A nanobody against a bacterial D-ribose pyranase

The surface this nanobody covers is a mostly helical patch of bacterial D-ribose pyranase, where exposed nonpolar side chains lie among charged ones. Both the structures and the outcomes here come from computation, with nothing tested at the bench.

The target sequence: MKKAALINSHISGVIAEMGHTERLTIVDAGFPVGDQVKRIDLALKKDVPRFMETLEAVLTELQVEEVTIANETKESNPVFYEEILSCLKKHNPKIHIREVIHENLKLEAAKSKAIVRTGEYTPFANVILKSGVVF

The starting nanobody, numbered straight along its chain: QVQLVESGGGLVQAGGSLRLSCAASGSIASIVAMGWYRQAPGKQRDFLAVILRSGSSSYADSVKGRFTISRDNAKNTAYLQMNSLKVEDTAVYYCAAWLSSYSQPDYWGQGTQVTVSS

Predicted complex (target, then binder):
Amino acid sequence: MKKAALINSHISGVIAEMGHTERLTIVDAGFPVGDQVKRIDLALKKDVPRFMETLEAVLTELQVEEVTIANETKESNPVFYEEILSCLKKHNPKIHIREVIHENLKLEAAKSKAIVRTGEYTPFANVILKSGVVF
Amino acid sequence: QVQLVESGGGLVQAGGSLRLSCAASGSIASIVAMGWYRQAPGKQRDFLAVILRSGSSSYADSVKGRFTISRDNAKNTAYLQMNSLKVEDTAVYYCAAWLSSYSQPDYWGQGTQVTVSS
């Protein structure tokens, strides 16, 4: 069996293939995932899985150098926004934080290696994770 | 039930400083975050700052660098240090508390007036 916290084969496979600057996006249940990007759909029902538990599991495996998050996330739910950033900074204190309007985040997410869709119903619960290096 | 009581508001000259306090009482064990908002006449209530129980904090862009949020977990009190105050900072300042990371504030204080004169 896998010894690490992240056991999902589809997410683990994408992370194993990712190089420097390639991106993985984690989104809420309502986020539009286009036909031109790989969809990893975890959503089972409302709020299952939650965004934060999905992010935490991904961060056990992926080295992240930059996060892109929507301005609307901070404006609509500042506690949730700060929990996301706190989690990311715990794993990389030097992480670069980009804030963009949600419409631009949607366009940029389409360029990711994959989009992981959670069951999260909190609005604007979306991040683009840019891979760093471990060397 | 949670009760939030703000203090420290008042009249201050532009360029001055004020420190607001918000004491939480009642069923406080479930509070995951505390924060500050403000509302000027005729405007919506604007987010200013939030602090988690861990001490991690975030700020609205309009006050970043001028305002500092802090908390004393032993006293269940959040503070807002406001420096370099401007006339446009004139508003009623509200303390807020969250019981969940996934919700809007569950509790509000009654507000304290801050007036910045030129």

The target's Pro78, Val79 and Phe80 form a nonpolar middle, bordered by Lys74, Glu82 and Glu83. The binder reaches it mainly with its CDR2 and CDR3 loops. Each mutant is built on the running best and compared with it, beginning with the starting design.

What does Leu52Tyr + Ser103His + Gln104His do? The calculation strongly disfavors it. Originally, Leu52 in CDR2 rests against target Val79, Glu82 and Glu83, while Gln104 in CDR3 hydrogen-bonds to the backbone of target Ser76. The mutant cannot be placed reliably, so its contacts are unknown and no single substitution can be blamed.

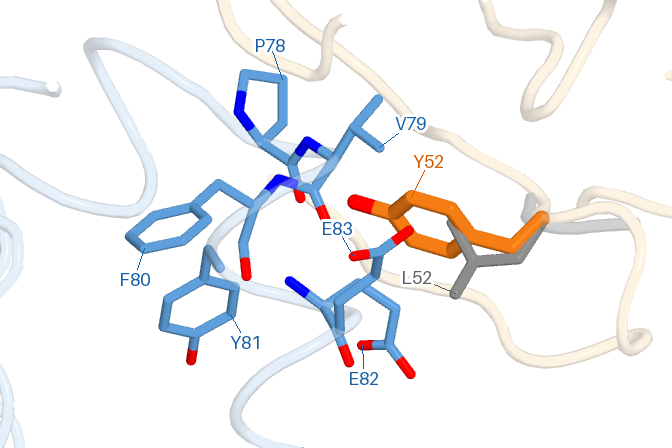
Leu52Tyr, overlaid on the earlier design's pose near target Val79, Glu82 and Glu83, with the old side chain gray, the new one orange and target residues blue. In every panel, a dashed line is a polar contact in that particular model; the discussion ignores those that don't recur across predictions.

How does Ser56Asn + Ser103Glu fare? The modelled interaction gets weaker. Asn56 in CDR2 keeps serine's contact with target Glu82 and its hydrogen bond to Ser86, and Glu103 only grazes target Asn77, as before. The binder's Ser58, however, loses its hold on target Tyr81 and its hydrogen bond to Glu82, which may outweigh new contacts in CDR3.

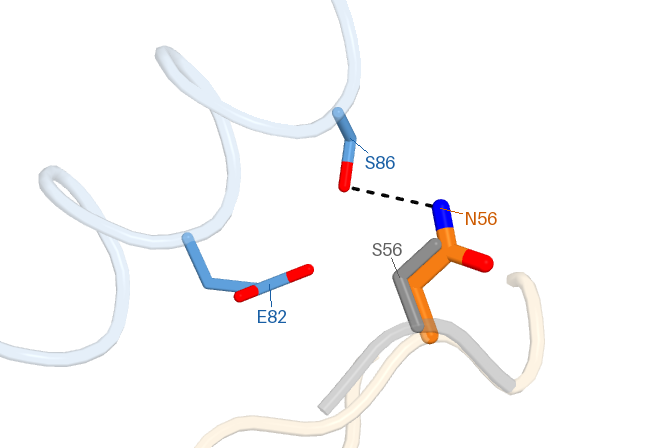
Ser56Asn with target Glu82 and Ser86.

What about Ser57Asn alone? The prediction is essentially unchanged. This CDR2 position goes from brushing target Glu82 to hydrogen-bonding with it through the binder's backbone, but the extra bond brings no clear benefit.

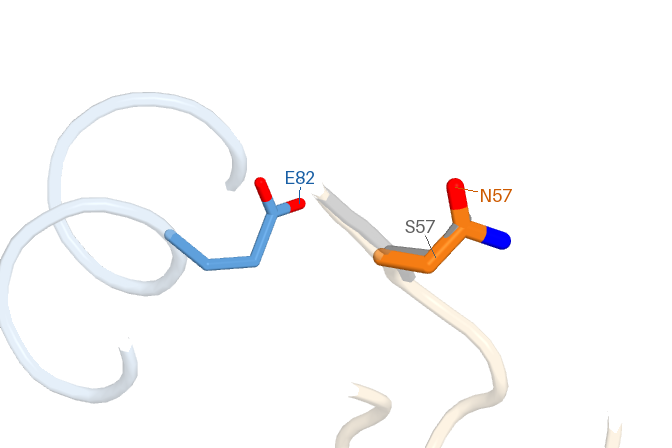
Ser57Asn with target Glu82.

What happens with Tyr102Pro + Gln104Arg in CDR3? The calculation rates it about level with the running best. Tyr102 lies against target Arg50, Phe80 and Glu120, and proline retains only Phe80. Arg104 gives up the bond to target Ser76. The contacts do not explain why these losses cost so little.

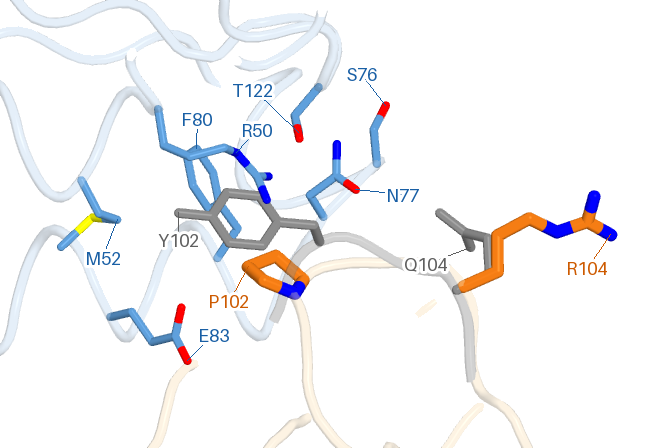
Tyr102Pro + Gln104Arg with target Arg50, Ser76 and Phe80.

How does Ser54Gly + Ser58Thr in CDR2 compare? It is favored by the calculation and becomes the running best. Position 54 has no lasting target contact either way. Thr58 stays against target Tyr81 and Glu82, though without serine's hydrogen bond, and the binder's Ser56 switches its bond from target Ser86 to Glu82. In CDR3, Ser101 settles against target Glu83 and Tyr102 reaches target Met52. Threonine's extra methyl may improve the fit, but the glycine could also contribute.

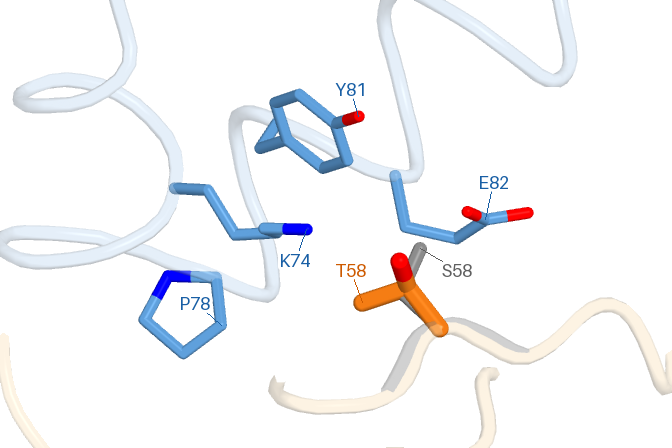
Ser58Thr with target Lys74, Tyr81 and Glu82.

Where does Thr58Gly + Tyr59Arg + Gln104Val lead? To a weaker modelled interaction. Lacking a side chain, Gly58 leaves target Tyr81 and only skims Glu82. Arg59 loses the backbone hydrogen bond that tyrosine makes to target Lys74, and Val104 loses the bond to target Ser76. Any of these could matter.

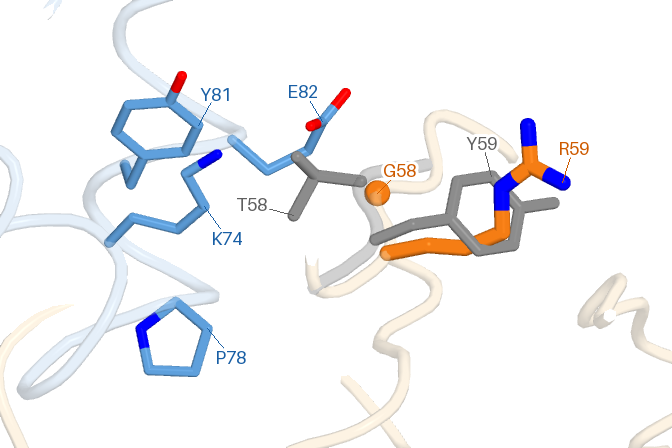
Thr58Gly + Tyr59Arg with target Lys74, Tyr81 and Glu82.

What comes of Gly54Ser + Ser101Arg + Tyr102Thr? The calculation disfavors it. Ser54 stays clear of the target. Arg101 forms a salt bridge with target Glu83 but lacks serine's backbone hydrogen bonds to Asn77 and Phe80. Thr102 gives up tyrosine's spread across target Arg50, Met52, Phe80 and Glu120. The salt bridge apparently cannot make up for what is lost.

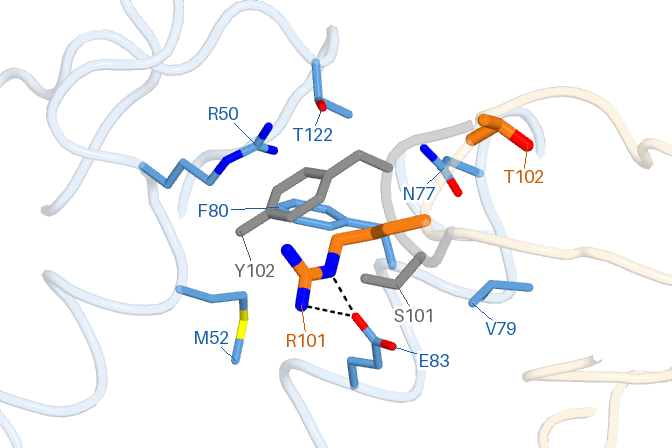
Ser101Arg + Tyr102Thr with target Arg50, Met52, Phe80 and Glu83.

What is the effect of Ser56Gly + Ser57Ala + Ser101Phe? The modelled interaction gets stronger, and this mutant takes over as the running best. Gly56 surrenders a hydrogen bond to target Glu82, while Ala57 makes one through its backbone. Phe101 keeps the backbone bonds to target Asn77 and Phe80 and trades a hydrogen bond with Glu83 for contact with Val79. Covering that exposed valine plausibly helps, although the substitutions share the credit.

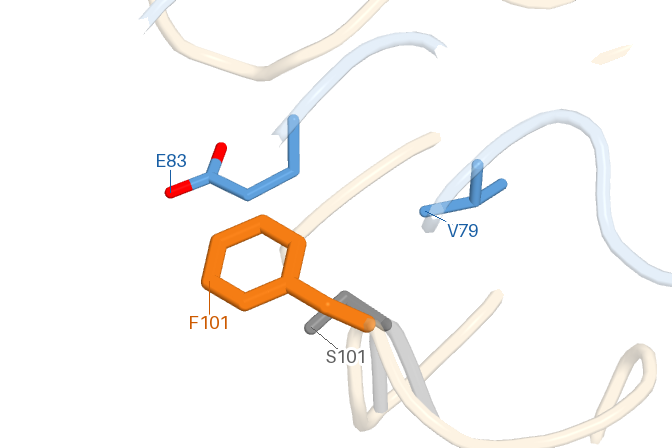
Ser101Phe with target Val79 and Glu83.

How does Ala33Pro + Ser103Val turn out? Predicted binding is much weaker. Pro33 in CDR1 touches target Val79 just as alanine does, while Val103 loses the backbone hydrogen bond that Ser103 makes to target Asn77 in the running best. That loss may be responsible, or proline's rigid ring may strain the binder.

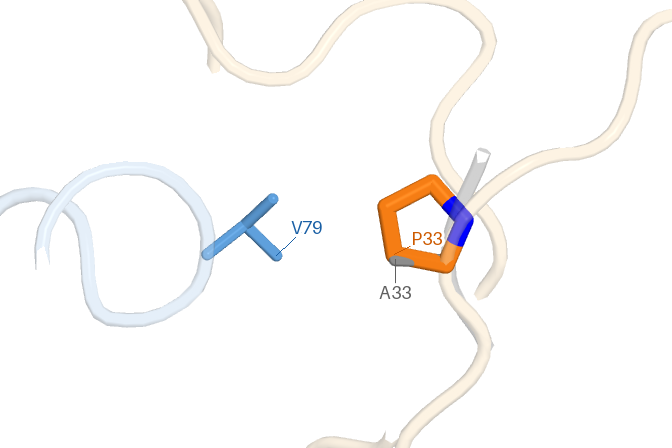
Ala33Pro with target Val79.

What does Phe101Leu + Tyr102Leu + Gln104Leu do to the prediction? It weakens the modelled interaction sharply. Leu101 shifts from target Val79 to Phe80 and loses the backbone bond to the latter. Leu102 sheds tyrosine's broad contacts and its bonds to target Met52 and Asn77, and Leu104 releases target Ser76. Nonpolar character alone does not seem to be enough for CDR3.

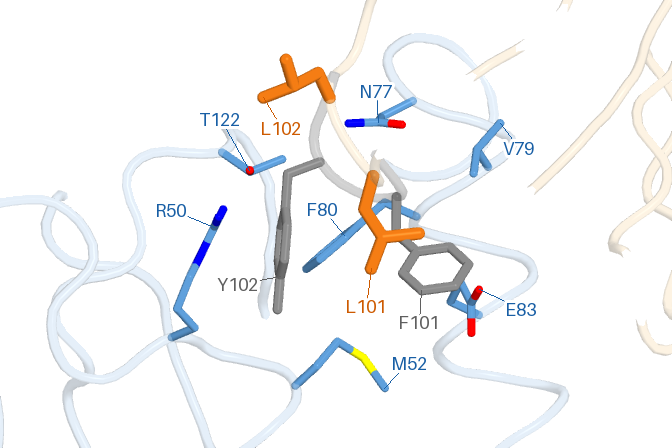
Phe101Leu + Tyr102Leu with target Met52, Asn77, Val79 and Phe80.

And Thr58Asp by itself? This is disfavored by the calculation. In the running best, Thr58 nestles against target Lys74, Tyr81 and Glu82 and hydrogen-bonds to the glutamate. Aspartate gains a salt bridge with Lys74, but the binder's framework residue Asp61 loses its own. The exchange also puts a negative charge beside target Glu82, which probably repels it.

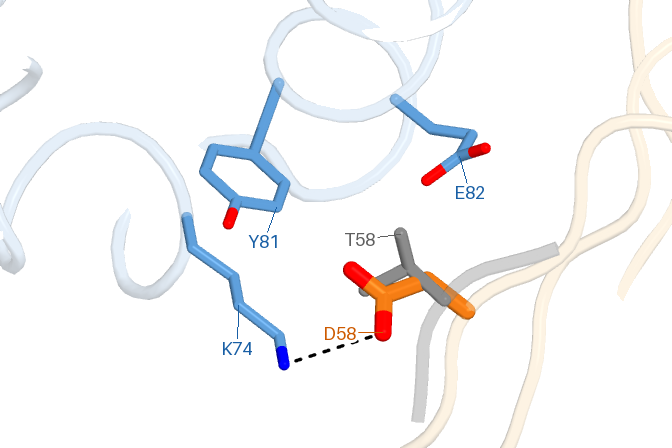
Thr58Asp with target Lys74, Tyr81 and Glu82.

What follows from Leu52Val + Gly56Asp + Ser103Ala? A large drop in predicted binding. The shorter Val52 no longer reaches target Glu83. Asp56 hydrogen-bonds to target Ser86 but brings its charge close to Glu82, and Ala103 loses the backbone bond to target Asn77. The binder's Ala57 and Tyr59 lose their backbone bonds too, suggesting that CDR2 is pushed out of place.

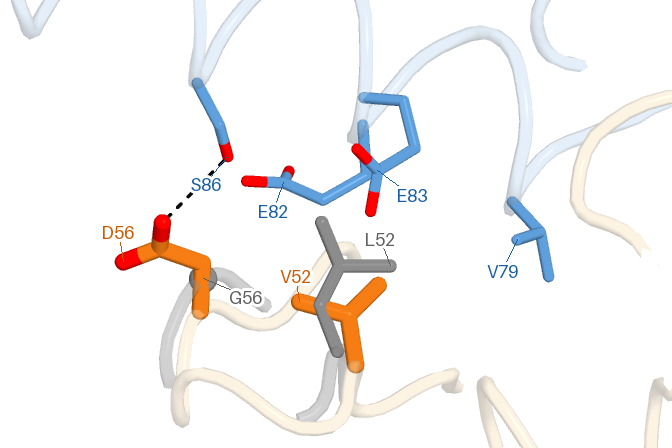
Leu52Val + Gly56Asp with target Glu82, Glu83 and Ser86.

How does Ser100Arg in CDR3 perform? The calculation comes down heavily against it. Serine only brushes target Val79, and arginine finds no stable partner. Yet the binder's Tyr59, Phe101 and Tyr102 lose hydrogen bonds to target Lys74, Asn77 and Met52, respectively. A long, charged side chain here may disturb how the loop sits.

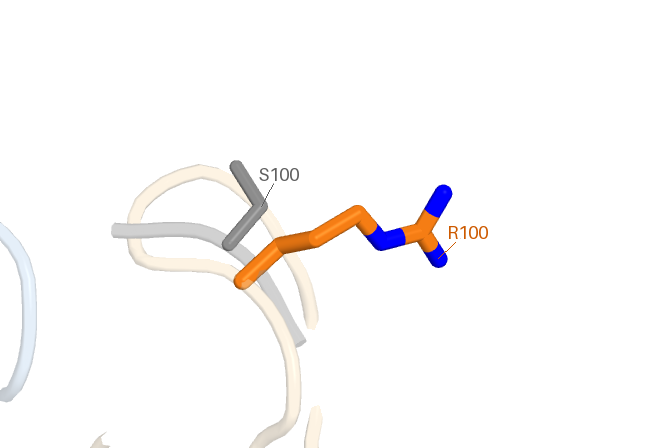
Ser100Arg, with no target residue near enough to be drawn.

What about Phe101Val? The calculation favors it, making it the new running best. Valine preserves phenylalanine's contacts with target Val79 and Glu83, along with the backbone bonds to Asn77 and Phe80. With the same partners on both sides, the contacts do not explain the gain. Perhaps a compact, branched side chain covers this spot while steadying the backbone.

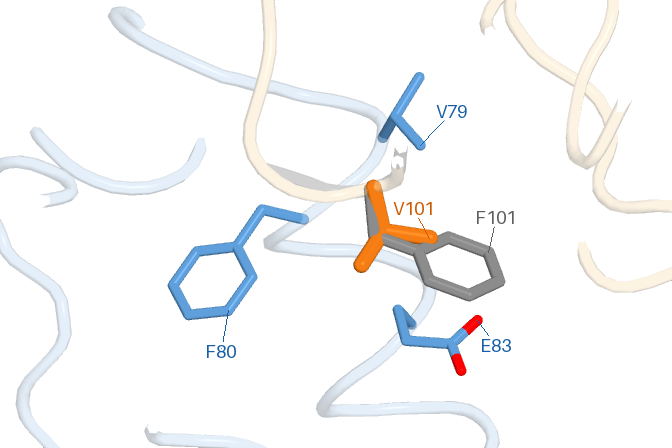
Phe101Val with target Val79, Phe80 and Glu83.

What does Thr58Arg do? The modelled interaction gets far weaker. Arginine extends to target Pro78, but drops the hydrogen bond to Glu82 and sets a positive charge next to target Lys74. That lysine loses both its bond to the binder's Tyr59 and its salt bridge with Asp61. With opposite target charges on either side, position 58 seems to suit neither an acid nor a base.

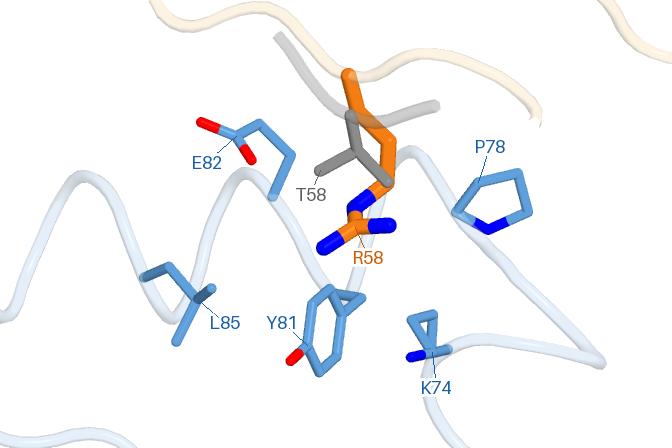
Thr58Arg with target Lys74, Pro78, Tyr81 and Glu82.

How does Gly56Lys + Ser103Gln fare? It is strongly disfavored by the calculation. Lys56 lies against target Glu82, which glycine hardly reaches, but forms no salt bridge. Gln103 only skims target Asn77, as serine does in the current running best. These contacts offer no clear reason for so large a decline.

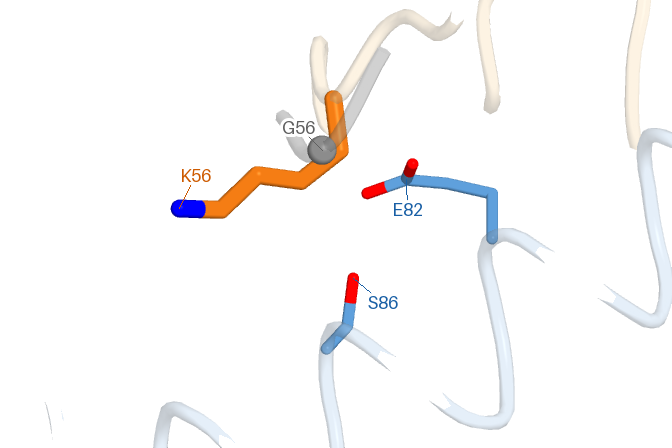
Gly56Lys with target Glu82 and Ser86.

What happens with Thr58Pro? Predicted binding falls steeply. Proline touches target Pro78 and Glu82 but loses threonine's contacts with Lys74 and Tyr81. It has no hydroxyl or backbone NH with which to hydrogen-bond to Glu82, and its ring may also distort this end of CDR2.

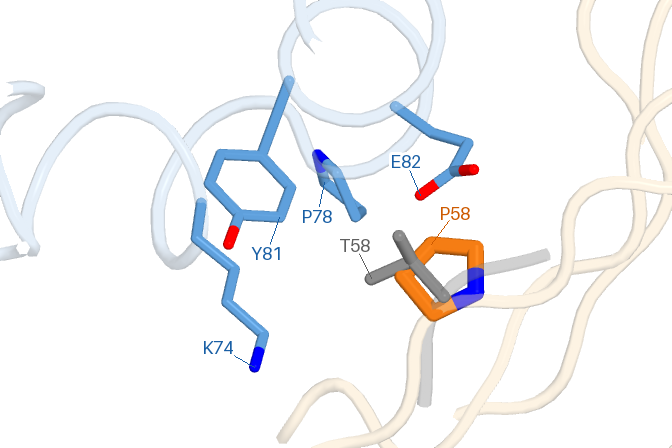
Thr58Pro with target Lys74, Pro78, Tyr81 and Glu82.

The best design overall differs from the start by Ser54Gly + Ser56Gly + Ser57Ala + Ser58Thr + Ser101Val. The calculation favors it by a wide margin over the start and models its interface confidently.

Its sequence: QVQLVESGGGLVQAGGSLRLSCAASGSIASIVAMGWYRQAPGKQRDFLAVILRGGGATYADSVKGRFTISRDNAKNTAYLQMNSLKVEDTAVYYCAAWLSVYSQPDYWGQGTQVTVSS

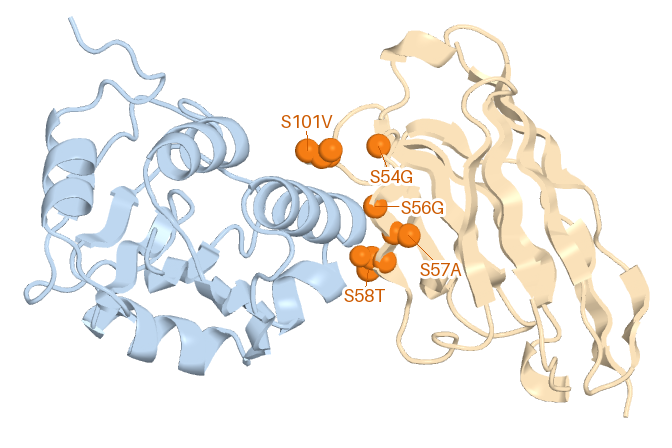
The final complex, with the target pale blue, the binder pale orange and side chains that differ from the start as orange spheres.

So what does this target want? The predictions favor nonpolar cover for its Pro78 and Val79, supplied by the binder's Ala33, Phe47, Val50, Trp98 and Val101. At position 101, valine is preferred to phenylalanine, with backbone bonds to target Asn77 and Phe80 intact. At 58, the preference is for threonine, small, neutral and able to hydrogen-bond between target Lys74 and Glu82. Nearby, the binder's Tyr59 backbone and acidic Asp61 hold Lys74, while Leu52 rests against target Glu82 and Glu83. Tyr102 spreads its ring across target Arg50, Met52, Phe80 and Glu120, and Gln104 bonds to target Ser76, although one mutant replaces both at little predicted cost.

The predictions argue against aspartate, arginine or proline at binder position 58, and against arginine at 100. They also lean toward keeping glycine at 56 and serine at 103, though those positions change only alongside others. Charged residues around the target patch may invite added salt bridges, but the calculation favors small, uncharged substitutions that preserve the backbone hydrogen bonds.